# Side-chain swaps in a nanobody against a DUF2605 protein

The target is a DUF2605 domain-containing protein from Cyanophyceae, possibly a single domain of the full chain. Its site is a largely helical surface that mixes aromatic, aliphatic and charged side chains and runs into the C-terminal tail.

Target sequence: MNNSELLKQVLDPLLEDYHYWFDRSQELLESGPLEVISAADQSQLLAQVRDAQAELRAAESLYRLSENEVGIDPKLMAKWHRLLMACADLGLKYRQHRYPAE

Starting nanobody: QVQLQESGGGSVQAGGSLRLSCVASGSISSIDIMDWYRQAPGKQRELVAGISKTGIASYGDFVKGRFTISRDNAKNTVYLQMDSLKPEDTAVYYCAASNDFALSEGALYWGHGTQVTVSS

Here is the predicted structure of the unmutated complex.
């Protein structure tokens, strides 16, 4: 397996997940005021998600232009990961609020 | 449909550790999130941790720092490493699967549960 094929095996699933989870996070954050987060924090998080989506599209374009031979900056991916962890934490709180134990 | 099977529960002294496992089988391509929930007798079920198929993890505030969720996609298995256990961690721990962190309708599938008992 050459470098391009190895990067595709690792990065393509991650890029697909970043797109999916940022899109789902945007949908939640745009759905209206959430009970589990302040309006100010919700607005800030939505802005961060939108910025990350733009960064992701740009980084993915460069990755594809290199024919998958040049990866994506690990520091940028770490930033996206931390943001998605914040969104996942919000999702946990939201589910716990809506689906308390019987 | 998806079947979830927990294992790894048991009894330990306070300060001890346990590692729970959850194996998923069936139509697992539809599952994006694997969660651990717990329910103590007489208490409401609470969400402990969740992990996406690429390893993005989240934790309830009460367990962050002590527990670690991880995933082995080759084995379709999710783990919960529980360290520094306290008596209040005593509960039945359930594996759950869903398709979304965010506006989730809740877990789509549930395991049978595994008992964790922590004695002082």
């Amino acid at each position: 397996m050459n470098n391009s094929e190895l990067l595709k095996q690792v990065l393509d699933p991650l890029l697909e997940d970043y797109h999916y989870w940022f899109d789902r996070s945007q949908e939640l954050l745009e759905s209206g005021p959430l009970e589990v987060i302040s309006a100010a924090d919700q607005s800030q998080l939505l802005a961060q998600v939108r910025d990350a989506q733009a960064e992701l599209r740009a980084a993915e374009s460069l990755y594809r232009l290199s024919e998958n031979e040049v990866g994506i900056d690990p520091k940028l991916m770490a930033k996206w990961h931390r943001l998605l962890m914040a969104c996942a934490d919000l999702g946990l709180k939201y589910r716990q609020h809506r689906y308390p134990a019987e | 449909q998806v079947q979830l099977q927990e294992s790894g529960g048991g009894s330990v002294q306070a300060g001890g550790s346990l590692r729970l496992s959850c194996v998923a089988s069936g139509s697992i391509s539809s599952i994006d999130i694997m969660d651990w929930y717990r329910q103590a007798p007489g208490k409401q079920r609470e969400l402990v941790a969740g992990i996406s198929k690429t390893g993005i993890a989240s934790y309830g505030d009460f367990v962050k720092g002590r527990f670690t969720i991880s995933r082995d996609n080759a084995k379709n298995t999710v783990y919960l490493q529980m360290d520094s256990l306290k008596p209040e961690d005593t509960a039945v721990y359930y594996c759950a699967a869903s398709n979304d962190f965010a506006l989730s309708e809740g877990a789509l599938y549930w395991g049978h549960g595994t008992q964790v008992t922590v004695s002082s």

Residues are numbered sequentially along each chain, not by an antibody scheme. All structures and outcomes here are predictions, with no affinity measurements behind them.

## I33F

The binder's Ile33, in CDR1, lay against the target's Trp21. The swap to phenylalanine was disfavored by the calculation. No reliable binding pose emerged, perhaps because the rigid ring needed more room than the position offered.

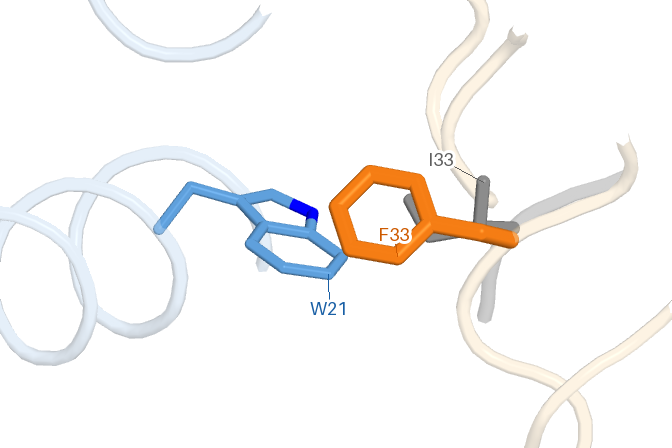
I33F is overlaid on the earlier pose near Trp21, with the old side chain gray, the new one orange and target residues blue. Each close-up shows one of several predicted models, with close polar atoms joined by dashes; only those that persist from model to model count as bonds in the text.

## D35I

Asp35, in CDR1, formed a salt bridge with the target's Arg95. Isoleucine there was expected to hurt. The mutant could not be placed with confidence, plausibly because the arginine had lost its countercharge.

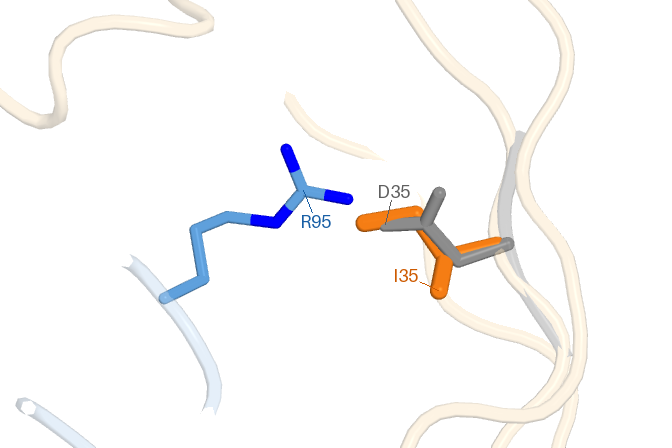
D35I is overlaid on the earlier pose beside the target's Arg95.

## G106E

Gly106, in CDR3, only grazed the target's Tyr99. The calculation disfavored glutamate, and the pose became uncertain. Glycine allows backbone shapes that other residues resist, and the loop may have needed that freedom.

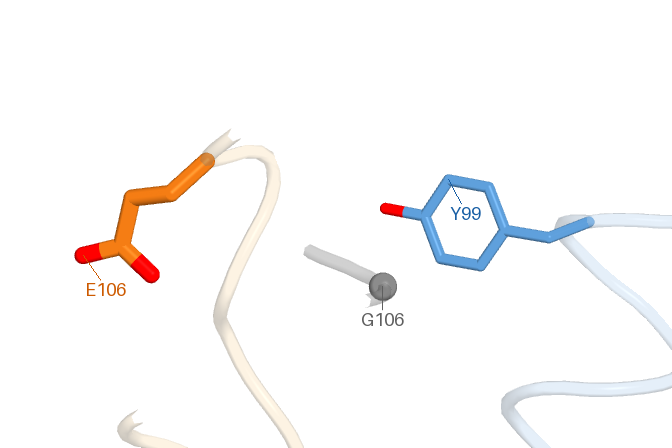
G106E is overlaid on the earlier pose near the target's Tyr99.

## G50I/L103F

Gly50, in CDR2, brushed the target's Leu92, while Leu103, in CDR3, rested on its Leu28 and Tyr94. Enlarging both was expected to hurt. No dependable pose remained; crowding was possible, but this mutant could not assign it to either swap.

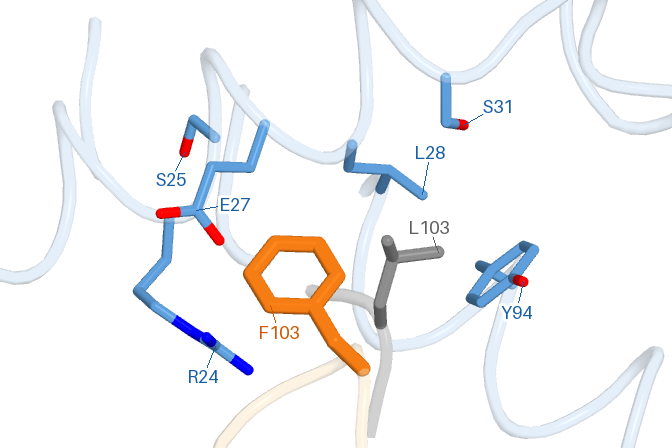
L103F appears with the target's Arg24, Ser25, Glu27, Leu28, Ser31 and Tyr94.

## S98V

Ser98, in CDR3, had no lasting contact with the target. Valine was strongly favored by the calculation, and this mutant replaced the starting nanobody as the best design so far.

Val98 packed against the target's Arg95. Elsewhere, the binder's Asp32 and Lys53 reached Tyr20, its Phe101 traded Ala88 for Arg24, and its Leu103 left Leu28. Arginine has a nonpolar stem beneath its charged tip, and valine probably covered it better than serine could.

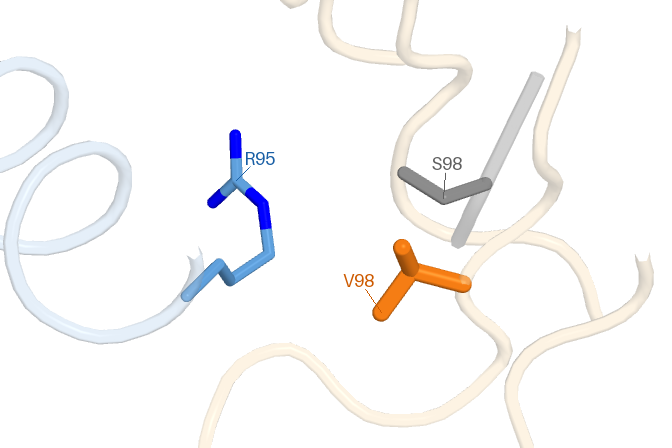
S98V is shown beside the target's Arg95.

## T54V

Thr54, in CDR2, touched the target's Asp17 and hydrogen-bonded to its Trp21. Valine, similar in shape but lacking the hydroxyl, was expected to help, and it joined Val98 in the best design so far.

Val54 packed against both target residues, while the binder's Ser58 gained hydrogen bonds to Asp89. Nonpolar contact with the tryptophan was apparently worth more than the hydrogen bond it replaced.

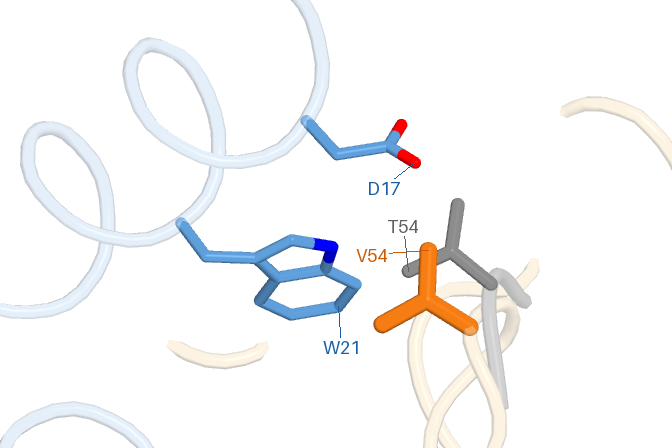
T54V is shown with the target's Asp17 and Trp21.

## D32S/V54I

Asp32, in CDR1, hydrogen-bonded to the target's Tyr20 and lay against that ring and Trp21; Val54 touched Asp17 and Trp21. The paired swap was heavily disfavored by the calculation and yielded no trustworthy pose. Serine may have been too short to reach Tyr20, though isoleucine could also have been responsible.

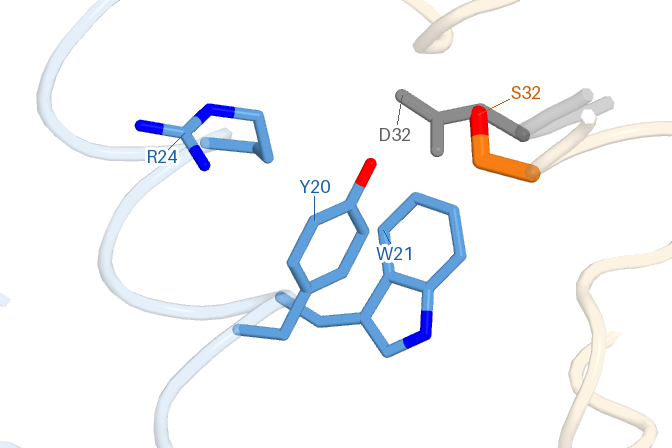
D32S is shown with the target's Tyr20, Trp21 and Arg24.

## A102L

Ala102, in CDR3, sat against the target's Glu27 and Leu28. Leucine was expected to hurt badly.

It kept those neighbors and added a backbone hydrogen bond to Tyr94. However, the binder's Ser58 lost hydrogen bonds to the backbone of Ala88 and Asp89, and its Leu47 left Arg95. The extra bulk may have shifted the nanobody, disturbing distant contacts.

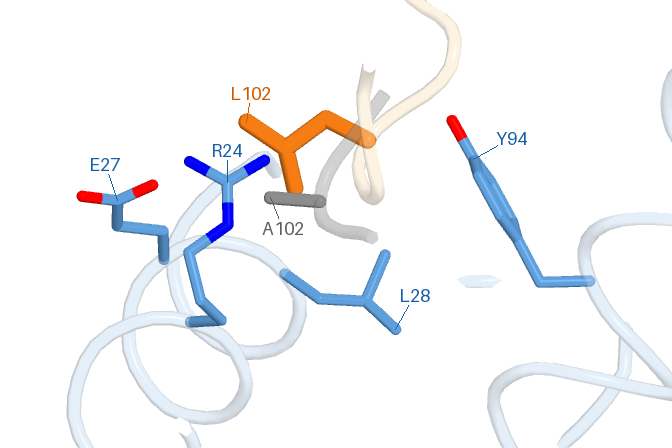
A102L is shown with the target's Arg24, Glu27, Leu28 and Tyr94.

## S52N/V54F

In CDR2, Ser52 touched the target's Trp21, and Val54 touched Asp17 and Trp21. The calculation favored this mutant, so both swaps entered the best design so far.

Asn52 stayed on Trp21, while Phe54 kept valine's partners and also reached Leu14, Tyr18 and Leu84. The binder's Ile33 moved from Trp21 to Arg95, and its Asp100 lost a salt bridge to Arg24. Filling a hydrophobic patch between helices likely explained the gain, although the two swaps were not separated.

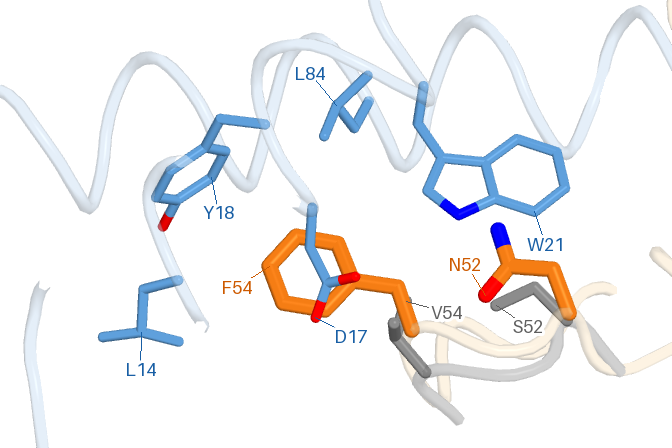
V54F and S52N are shown with the target's Leu14, Asp17, Tyr18, Trp21 and Leu84.

## D32Y

Asp32 still held its hydrogen bond to the target's Tyr20 and its contact with Trp21. Tyrosine was expected to do considerable harm. The pose was no longer well defined, suggesting that a bulky ring could not stand in for a compact hydrogen-bond acceptor.

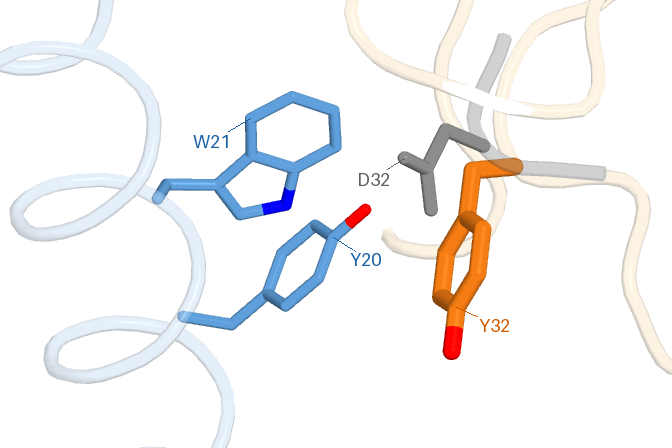
D32Y is shown with the target's Tyr20 and Trp21.

## F54L/L108G

Phe54 occupied the patch between the target's Leu14, Tyr18, Trp21 and Leu84, and Leu108, in CDR3, leaned on its Tyr99. Shrinking both was disfavored by the calculation. Leu54 fell short of Leu14 and Leu84, and Gly108 made no stable contact. Either loss of packing could have mattered.

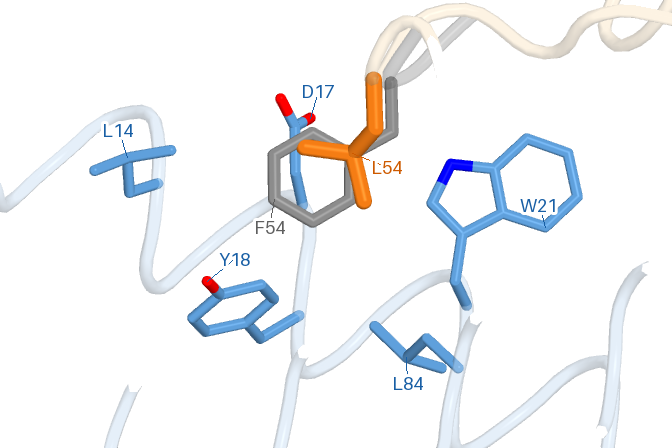
F54L is shown with the target's Leu14, Asp17, Tyr18, Trp21 and Leu84.

## F54T

This swap exchanged the ring in that patch for the original threonine, leaving Asn52 in place. It was expected to hurt. Thr54 touched Asp17 and regained its hydrogen bond to Trp21 but missed Leu14, Tyr18 and Leu84. As a single swap, it supported the inference that the ring itself contributed.

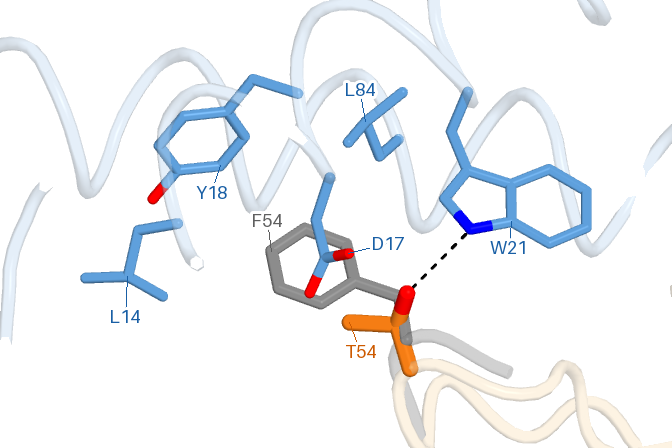
F54T is shown with the target's Leu14, Asp17, Tyr18, Trp21 and Leu84.

## L103F

In the best design so far, Leu103 only skimmed the target's Glu27 and Arg98. Phenylalanine, now tried alone, was disfavored by the calculation.

Phe103 packed against Trp21, Arg24 and Leu28 and made a backbone hydrogen bond to Tyr94. The binder's Phe101 lost those same packing partners, so the new ring seemed to displace its neighbor instead of extending the interface.

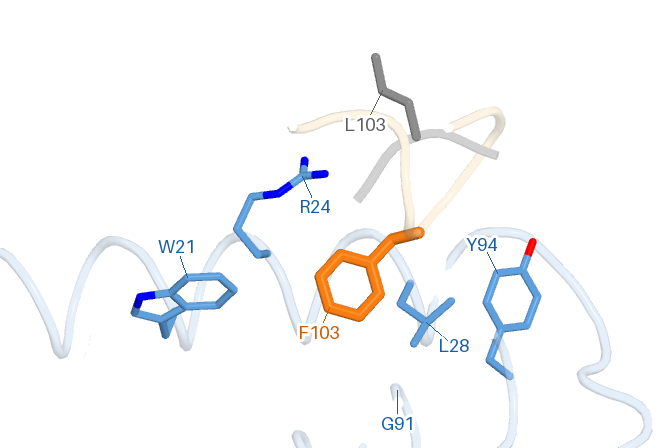
L103F is shown with the old binder overlaid on the new pose, near the target's Trp21, Arg24, Leu28, Gly91 and Tyr94.

## F54Y

Tyrosine added only a hydroxyl to Phe54, whose ring reached the target's Leu14, Tyr18 and Leu84. The calculation disfavored it sharply. Tyr54 retained just Asp17 and Trp21, and the binder's Leu47 came off Arg95. The patch probably offered the hydroxyl neither room nor a partner, forcing the ring out.

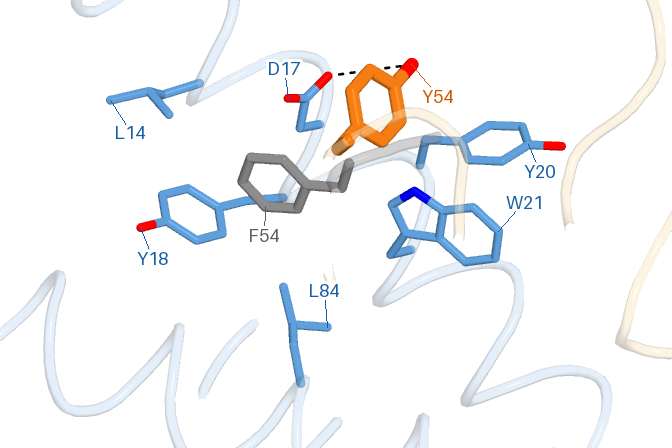
F54Y is shown with the target's Leu14, Asp17, Tyr18, Tyr20, Trp21 and Leu84.

## F54D

Aspartate put a negative charge where Phe54 had met the hydrophobic patch and the target's Asp17. A large loss in predicted binding meant this swap was expected to hurt.

Asp54 hydrogen-bonded to Trp21 but sat close to the like-charged Asp17 and left the patch empty. Repulsion likely compounded the lost packing, and the return of the salt bridge from the binder's Asp100 to Arg24 did not compensate.

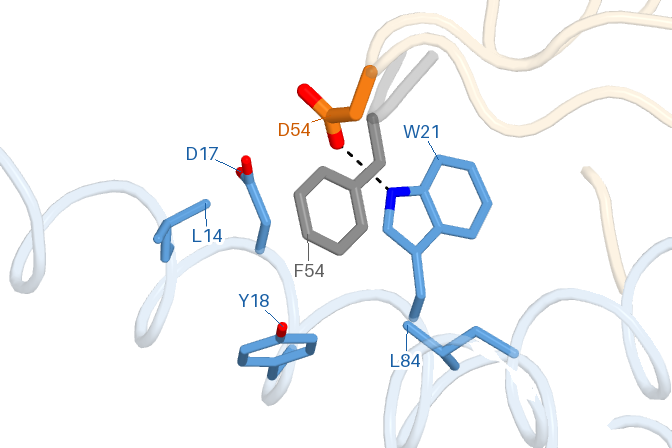
F54D is shown with the target's Leu14, Asp17, Tyr18, Trp21 and Leu84.

## S58I/A102W

Ser58, in CDR2, lay against the target's Ala88, Asp89 and Leu92, and Ala102 touched its Glu27. This mutant was strongly disfavored by the calculation and had no convincing pose. Tryptophan may have crowded position 102, as leucine seemed to, but the share due to Ile58 was unknown.

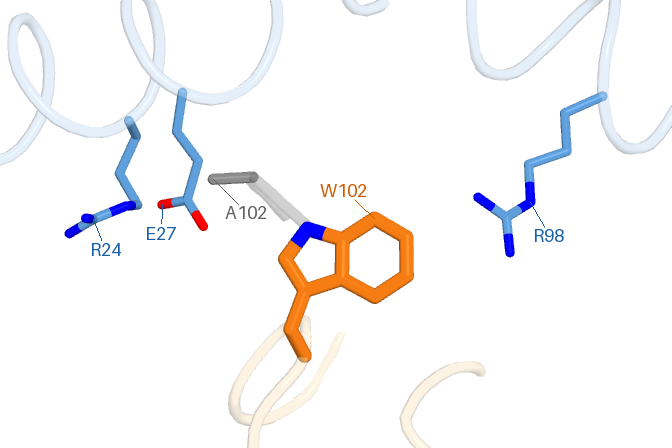
A102W is overlaid on the earlier pose near the target's Arg24, Glu27 and Arg98.

## What the target wants from a binder

The best design overall was S52N/T54F/S98V. The calculation favored it far above the start and gave it a confident interface.

Final nanobody: QVQLQESGGGSVQAGGSLRLSCVASGSISSIDIMDWYRQAPGKQRELVAGINKFGIASYGDFVKGRFTISRDNAKNTVYLQMDSLKPEDTAVYYCAAVNDFALSEGALYWGHGTQVTVSS

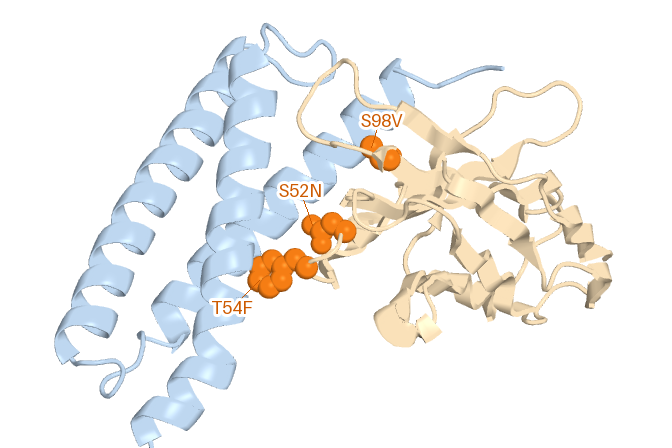
The whole final complex shows the target in pale blue, the binder in pale orange and the changed side chains as orange spheres.

The predictions favored nonpolar packing at two places: phenylalanine at binder position 54, among the target's Leu14, Tyr18, Trp21 and Leu84, and valine at 98, against Arg95. Asn52 accompanied Phe54, but its own value was untested.

They also favored keeping the binder's Asp35 paired with Arg95, Asp32 hydrogen-bonded to Tyr20, and Phe101 undisturbed on Trp21, Arg24 and Leu28. Aliphatic Leu47 and Ile56 covered the helix running from His81 to Gln96, while CDR3 held the target's Arg98 and Tyr99 through backbone hydrogen bonds.

The swaps to avoid, by these predictions, were polar or acidic groups at 54, aromatic rings at 32, 33 or 103, added bulk at 102, and glutamate in place of Gly106. A larger side chain appeared useful only where it filled open surface without displacing an existing contact.